# Reading a Minibinder Interface on an FMN-Dependent Oxidoreductase

The target is an FMN-dependent NADH:quinone oxidoreductase from Actinomycetota, a flavoenzyme that passes electrons from NADH to quinones; the chain shown may be one domain of it. The binder is a 79-residue minibinder. Every structure here is a model, and every binding effect is a prediction scored from such models, not a measurement.

Target sequence: MSYLLRVSVSLRGEKSWSLKLRDEFTEQFLAVHPGVEVRDRHTFPIPHLSLAEMVAGQTRVADQTPEQSAAFALGNELSEEVLNASAIVISTPMNNWGPPSSLKAWFDRIINSKTYYREIPALRGIPITFIVASGGIFSFGDTTKHDHLRPLLIECVTRLGADDYVFVNCDPTIPLDAKKLAPDAPESGYLRAQREIPPAAARIRK

Starting binder: SYMAGKTGLNEAEAKKAADVVMKLAQEALASGDEKELEDMDKDTGTLVNDYWDKITNEQYAELLRLHRQVVDALKRINQ

Backbone model:
């Protein structure tokens, strides 16, 4: 079964710009790719990586003890979701110049011996869309020197062999939240992000 | 650049700095000088990101517009 995997930082009771854009991405994706299933992975409440989970994830599956296999259960589940996806959209805010902690915890589990030691790399040929929102400007101009999120996202997926990733950039969101900028203003981060969705949503695993 | 070395500005200081930087950014765009544009990329970015809550809505909107124009002008120069 072909599916779009949506990896999202889920915050109860709040809408976020990255989640609004994820929903718009999904609408356009399904218009272009009818009949594709949508599967959701919320990164909260994936816990901090434990030592036992780290050791298990560094051990080839065939060499794991029963205890290591049990410790690897979540990593295995998350890895299978990624390996079998026809497209992946990762929607995230920026927190303190980097990823939300739960998104890091998700990456901590999908980067492991099962996803590293493969004849065909784990993410090869899977289109990935990163929807990134931030209050301030971090995707263009001098302030990009303070962006520690996009370089980390790129490193994580390229280490797993990704060769088809793009960004949908929603910055700045401050004018929309605190200062009531019109959504269709020329400098709107939301308007810019909406324009980036159609080419991103056209891609699917061949 | 004008904002270099300026940290911890209060509201009055930030509003004054915003007016100065708006003028300097307009001048850099008119001249097209690369060093002036690079300085204004830094200064408009700093005000938008670090002082948004200490400047007026009108100053913020103008600095955001100027910041985009400065960045676009630098891209054209570096092509």
């Amino acid at each position: 079964m072909s599916y779009l995997l949506r990896v999202s930082v889920s915050l109860r009771g709040e809408k976020s710009w990255s989640l609004k854009l994820r929903d718009e991405f999904t609408e356009q994706f399904l218009a272009v790719h009818p009949g594709v299933e949508v599967r959701d992975r919320h990164t909260f409440p994936i816990p901090h990586l434990s030592l036992a989970e780290m050791v298990a994830g560094q051990t080839r599956v065939a060499d794991q003890t029963p205890e290591q296999s049990a410790a690897f259960a979540l990593g295995n589940e998350l890895s299978e979701e990624v390996l079998n996806a026809s497209a992946i959209v990762i929607s995230t805010p920026m927190n303190n110049w980097g990823p939300p902690s739960s998104l890091k915890a998700w990456f901590d589990r999908i980067i492991n011996s099962k996803t590293y030691y493969r004849e065909i790399p784990a993410l090869r040929g899977i289109p990935i869309t990163f929807i990134v929102a931030s209050g301030g400007i971090f995707s263009f101009g001098d302030t990009t020197k303070h962006d520690h999120l996009r370089p980390l996202l790129i490193e994580c997926v390229t280490r797993l062999g990704a060769d088809d990733y793009v960004f949908v950039n929603c910055d700045p969101t401050i004018p929309l939240d605190a200062k009531k900028l019109a959504p269709d203003a020329p400098e709107s981060g939301y308007l810019r992000a909406q324009r980036e969705i159609p080419p991103a949503a056209a891609r699917i695993r061949k | 650049s004008y904002m270099a070395g300026k940290t911890g500005l209060n509201e009055a200081e930030a509003k004054k700095a915003a007016d100065v930087v708006m003028k300097l950014a307009q001048e850099a765009l008119a001249s097209g000088d690369e060093k002036e544009l690079e300085d204004m990329d830094k200064d408009t970015g700093t005000l938008v990101n670090d002082y948004w809550d200490k400047i007026t809505n009108e100053q913020y909107a103008e600095l955001l517009r100027l910041h985009r124009q400065v960045v676009d002008a630098l891209k054209r120069i570096n092509q």

The site joins several target segments. The loop Gly136 to Gly141 offers Ile137 and Phe140, and Asp142 begins the helix after it. Beside them lie Pro172, Ile174 and Pro175, then a loop carrying Lys180 and Glu187, and finally Arg192. The binder covers this surface with helix 2, a short loop and helix 3.

Each step mutates the template, the best design so far. Mutations are carried forward only when the calculation favors them.

## Helix 3 facing Phe140 and Glu187

Step 1 tests T56S + R68T. Predicted affinity is essentially unchanged, and the template stays. Binder Thr56, in the loop, has no steady target contact, and Ser56 only grazes target Lys180. Binder Arg68 lies against target Phe140 with its positive charge near target Arg192. Thr68 keeps only a faint touch on Phe140, but it also removes that like charge, so loss and relief may cancel.

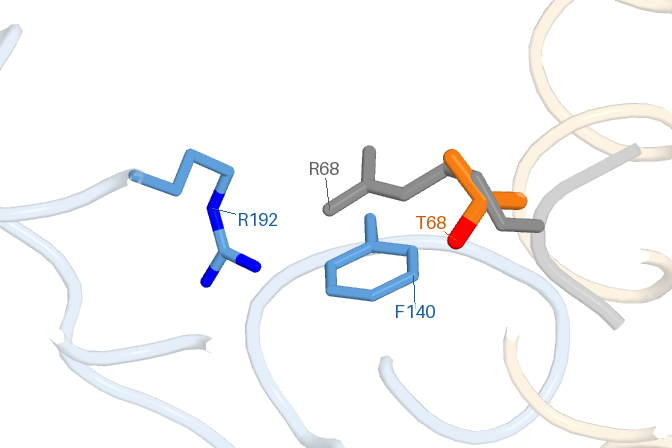
R68T, with the old side chain in gray, the new one in orange, and target Phe140 and Arg192 in blue. These views use one predicted model apiece and draw its polar contacts as dashes; the description keeps to bonds found in a majority of the models.

Step 2 turns to the neighboring residue with H67Q. This ranks lower, so His67 stays. Both side chains rest on target Phe140, but Gln lacks histidine's aromatic ring, which may make it a poorer partner for Phe140. Binder Val71 also loses its contact with Phe140, while the backbone of binder Ile55 gains a hydrogen bond to target Lys180.

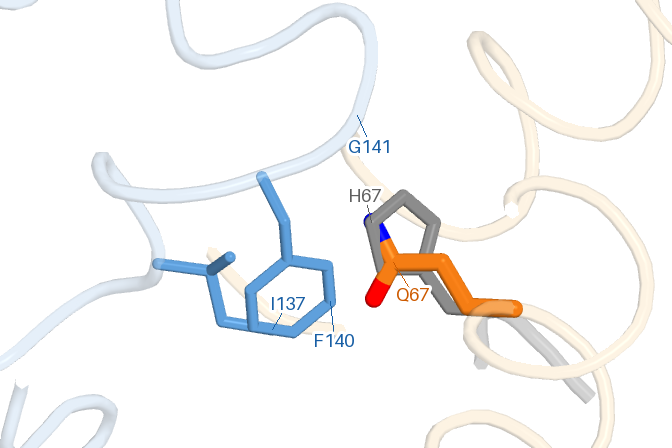
H67Q beside target Ile137, Phe140 and Gly141.

Step 3 is R68L, and the calculation sees no real difference; Arg68 remains. Leu68 still covers target Phe140 and adds contact with target Glu187. It gives up arginine's charge, which sits near Arg192 but could also suit Glu187, so the trade plausibly comes out even.

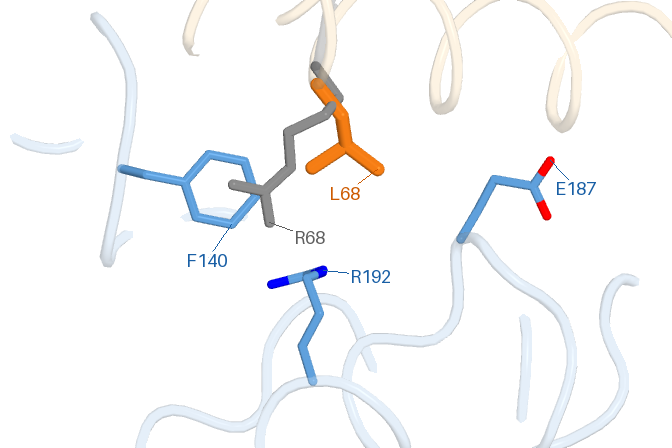
R68L near target Phe140, Glu187 and Arg192.

Step 4, R65F, also leaves the modelled interaction about as strong as before, and the template is kept. Arg65 and Phe65 each make only marginal contact with target Glu187, so there is little here for either side chain to win or lose.

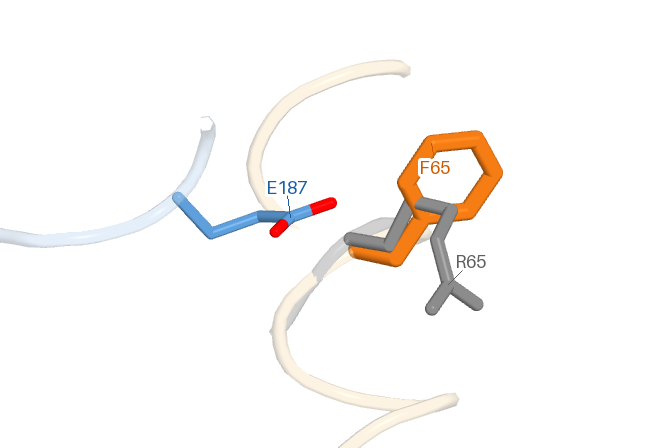
R65F beside target Glu187.

## Helix 2 along Ile137 and Asp142

Step 5 pairs G45L on helix 2 with H67Y on helix 3. The pair is predicted to weaken binding greatly and is dropped. New contacts do appear: Leu45 meets target Ile137, Asp142 and Thr143, and Tyr67 touches Ile137 and Phe140 while its side chain hydrogen-bonds to the backbone of Asp142. Yet binder Asn49 loses its packing on Ile137, and Val71 its contact with Phe140. Replacing glycine with a bulky residue may disturb the fit, though the pair can't be separated.

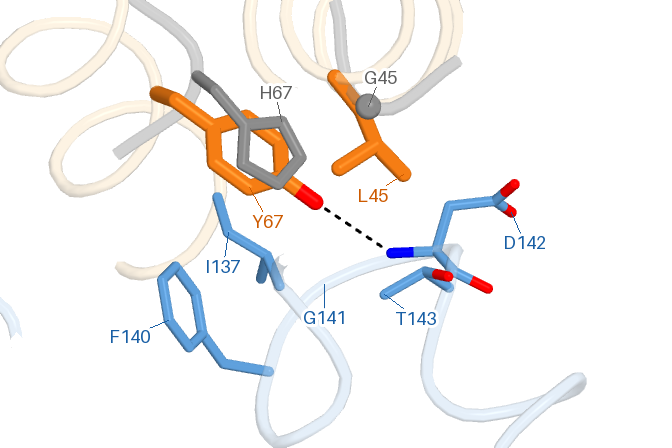
G45L + H67Y with target Ile137, Phe140, Gly141, Asp142 and Thr143.

Step 6 trims helix 2 with V48A. It ranks level with the template, which stands. Val48 covers target Ile137, whereas the smaller Ala48 scarcely reaches it. Elsewhere, binder Arg65 forms a salt bridge with target Glu187 and the Ile55 backbone bonds to Lys180, gains that may offset the lost hydrophobic contact.

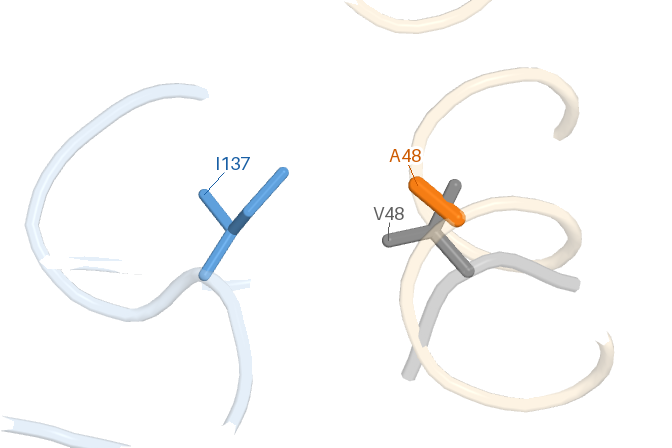
V48A facing target Ile137.

Step 7 is D41Y, which the calculation strongly disfavors; Asp41 stays. In the template, this residue contacts target Gly141 and Asp142, and its side chain hydrogen-bonds to the backbone of Asp142. With Tyr41 the model finds no dependable placement, so its new contacts can't be read. The larger, uncharged ring probably can't stand in for the compact acid.

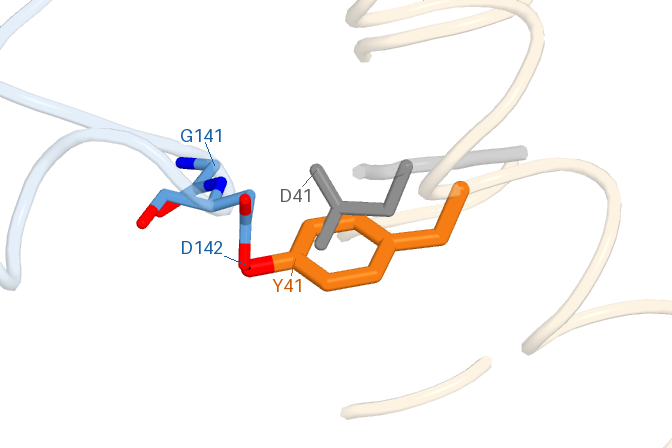
D41Y at target Gly141 and Asp142.

Step 8 replaces the next residue, K42W. Predicted affinity decreases, and Lys42 is retained. Both side chains lie against target Asp142, but only lysine brings a positive charge to that acid, a likely reason for the drop. New contacts from Ile55 to Lys180 and from Tyr60 to target Leu181 don't make up for it.

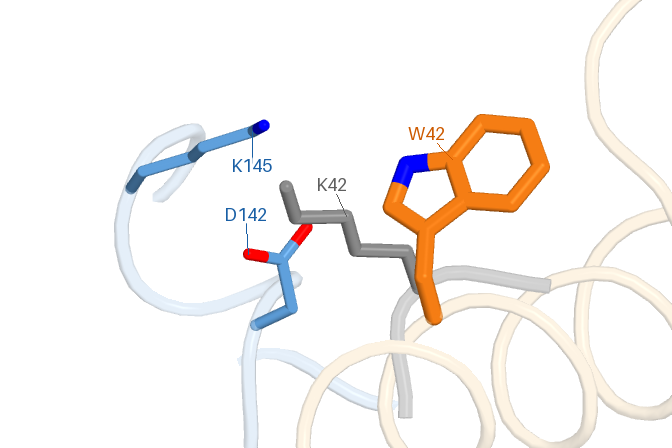
K42W near target Asp142 and Lys145.

Step 9 combines M22I on helix 1 with V48L on helix 2. The pair is predicted to strengthen binding, and both mutations enter the template. Residue 22 has no steady target contact before or after. Leu48 stays on target Ile137, where its larger hydrophobic side chain may fill more space, but the pair was never split. The Ile55 backbone bond to Lys180 appears too, as it did in steps 2, 6 and 8, none of which ranked higher, so it can't be the whole explanation.

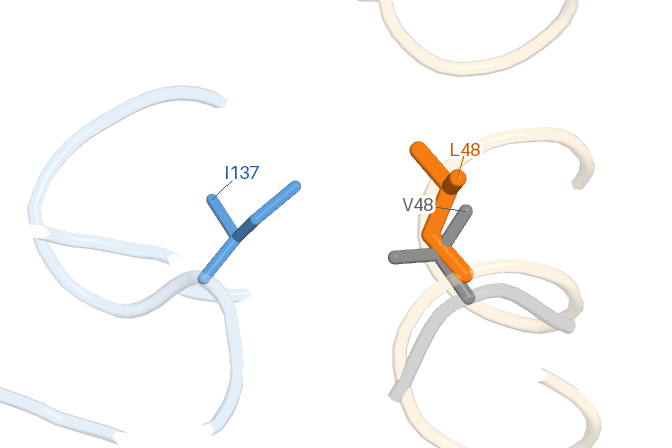
V48L against target Ile137.

## The loop beside Lys180

Step 10 tries I55E on the new template. It ranks lower, and Ile55 remains. An acid near target Lys180 sounds attractive, but the modelled bond to Lys180 comes from the backbone of residue 55, and it is present with either side chain. Binder Tyr60 loses its contact with Lys180, which may contribute, while Arg68 gains a side-chain hydrogen bond to the backbone of Glu187. The contacts explain this result only in part.

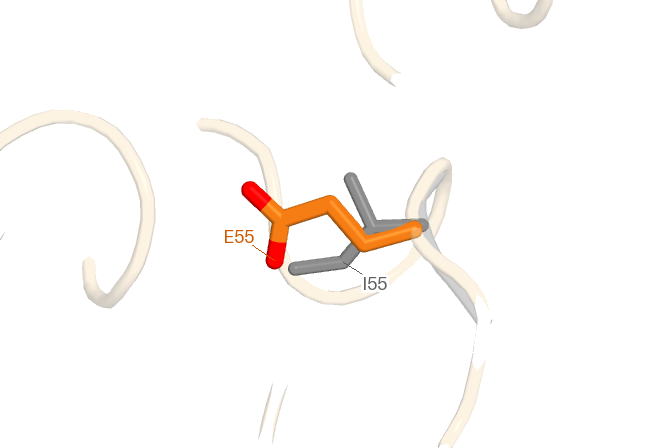
I55E in the binder loop, with no target residue close enough to be drawn.

## Helix 3 from Pro172 to Gly141

Step 11 joins L64V + R68E. The modelled interaction gets much weaker, and the template is unchanged. Leu64 touches target Pro172 and Glu187; the shorter Val64 keeps only Glu187. Glu68 still lies on Phe140. Losing hydrophobic reach to Pro172 may matter, but the reversed charge at 68 came along with it, so the blame can't be assigned.

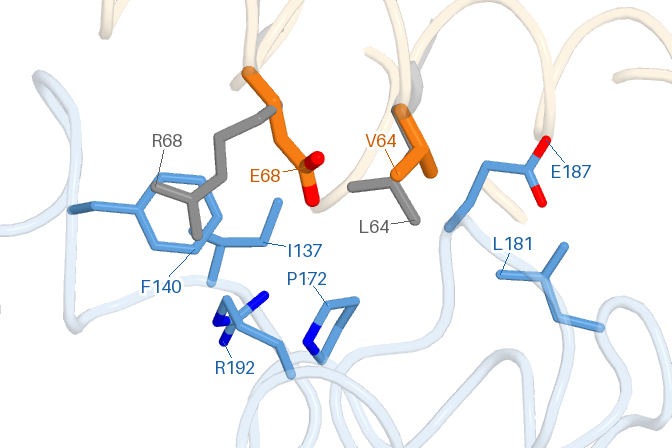
L64V + R68E among target Ile137, Phe140, Pro172, Leu181, Glu187 and Arg192.

Step 12, L64I + V71Q, is likewise disfavored by a wide margin and set aside. Ile64 holds on to target Pro172 and Glu187, and Gln71 keeps Gly141 while adding Phe140. Contacts alone therefore don't account for the fall. One possibility is that polar Gln suits this spot less well than Val.

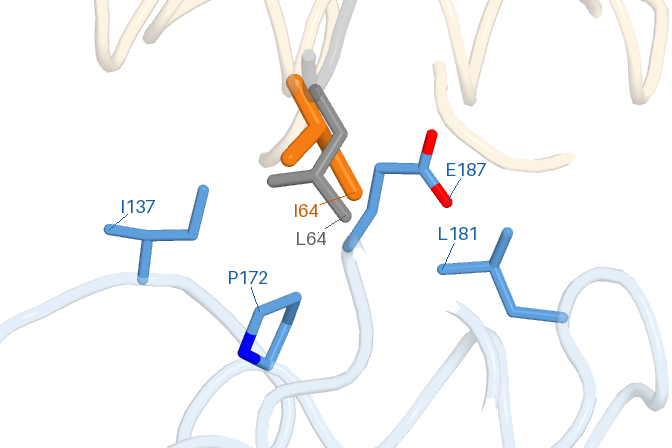
L64I beside target Ile137, Pro172, Leu181 and Glu187.

Step 13 returns to position 67 with H67K. This ranks higher, and Lys67 joins the template. His67 touches target Phe140; Lys67 touches both Phe140 and Ile137, perhaps because its chain is long and flexible. Neighboring Arg68 now packs against Arg192, and its side chain hydrogen-bonds to the backbone of Glu187.

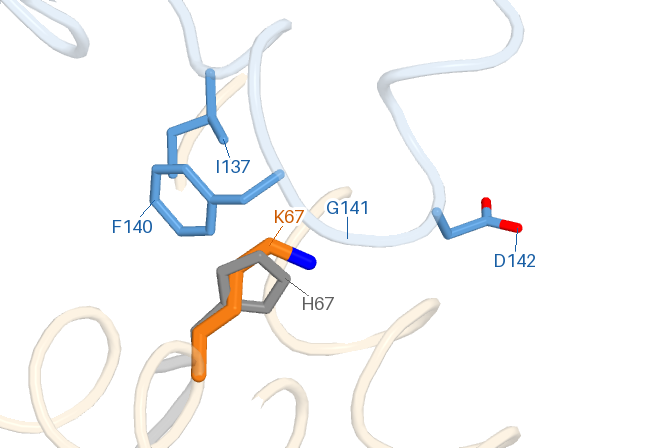
H67K with target Ile137, Phe140, Gly141 and Asp142.

## The loop again, from Ile174 to Lys180

Step 14 is W52Q, and it is predicted to weaken binding, so Trp52 stays. Gln52 still contacts target Ile174, but the backbone hydrogen bonds from residues 52 and 55 to Lys180 both vanish, as does Tyr60's contact with Lys180. The broad aromatic side chain may help hold the loop in place.

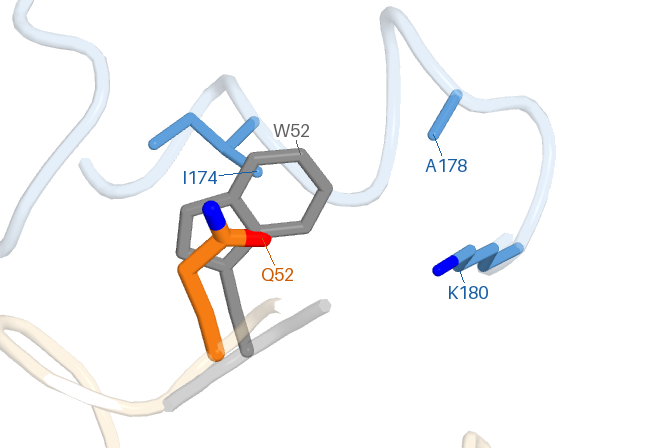
W52Q near target Ile174, Ala178 and Lys180.

Step 15 combines I55S + R68M. Predicted affinity decreases sharply, and neither mutation is kept. Ser55 has no steady target contact, so the backbone bond to Lys180 is gone. Met68 can't form arginine's hydrogen bond to the Glu187 backbone, and it trades Phe140 and Arg192 for Pro175. Those combined losses fit the result without showing which mutation matters more.

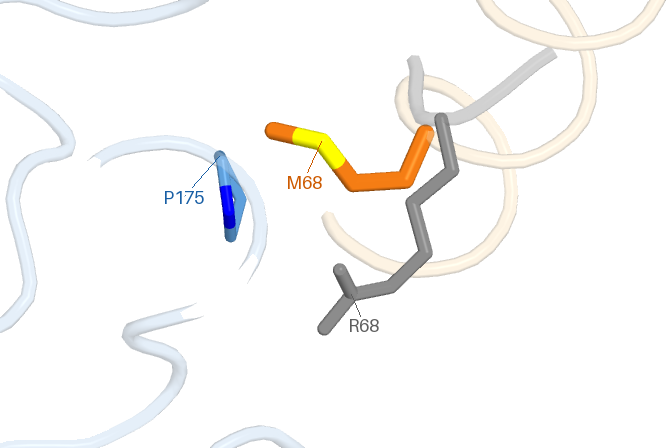
R68M near target Pro175, with the old binder laid onto the new pose.

## The final interface

The best design carries M22I, V48L and H67K, and it is predicted to bind far more strongly than the starting binder.

Final binder: SYMAGKTGLNEAEAKKAADVVIKLAQEALASGDEKELEDMDKDTGTLLNDYWDKITNEQYAELLRLKRQVVDALKRINQ

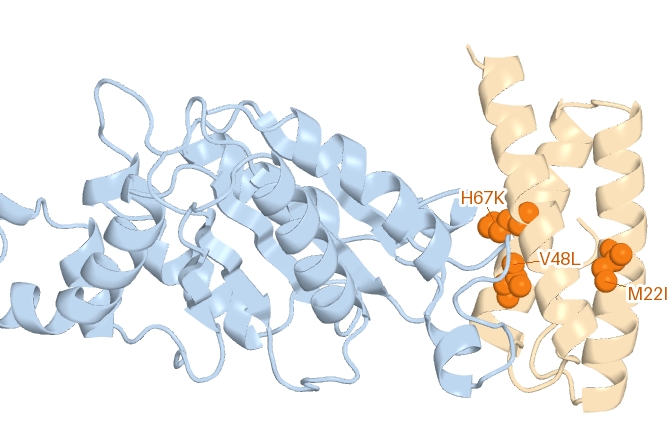
The whole final complex, with the target in pale blue, the binder in pale orange, and the side chains that differ from the start as orange spheres.

## What this target wants from a binder

The predictions favor a helix 2 that places Asp41 at the Asp142 backbone, a positive Lys42 beside the Asp142 side chain, and a hydrophobic residue at 48 over Ile137. Leu48 is the best seen, though it arrived with M22I, and Ala is tolerated. Bulk at Gly45 is doubtful, having been tried only alongside H67Y.

In the loop, Trp52 and Ile55 are best left alone; polar or acidic replacements rank lower, although Ser55 was tested only with R68M. On helix 3, position 67 favors a long, positive Lys over His or Gln. Position 68 accepts Thr or Leu in the early template, but Arg makes more contacts once Lys67 is present. Glu and Met there fell only in pairs. Keeping Leu64 and Val71 hydrophobic and unchanged is the cautious choice, since their replacements were also tested only in combination. Position 65 appears permissive, at least to Phe.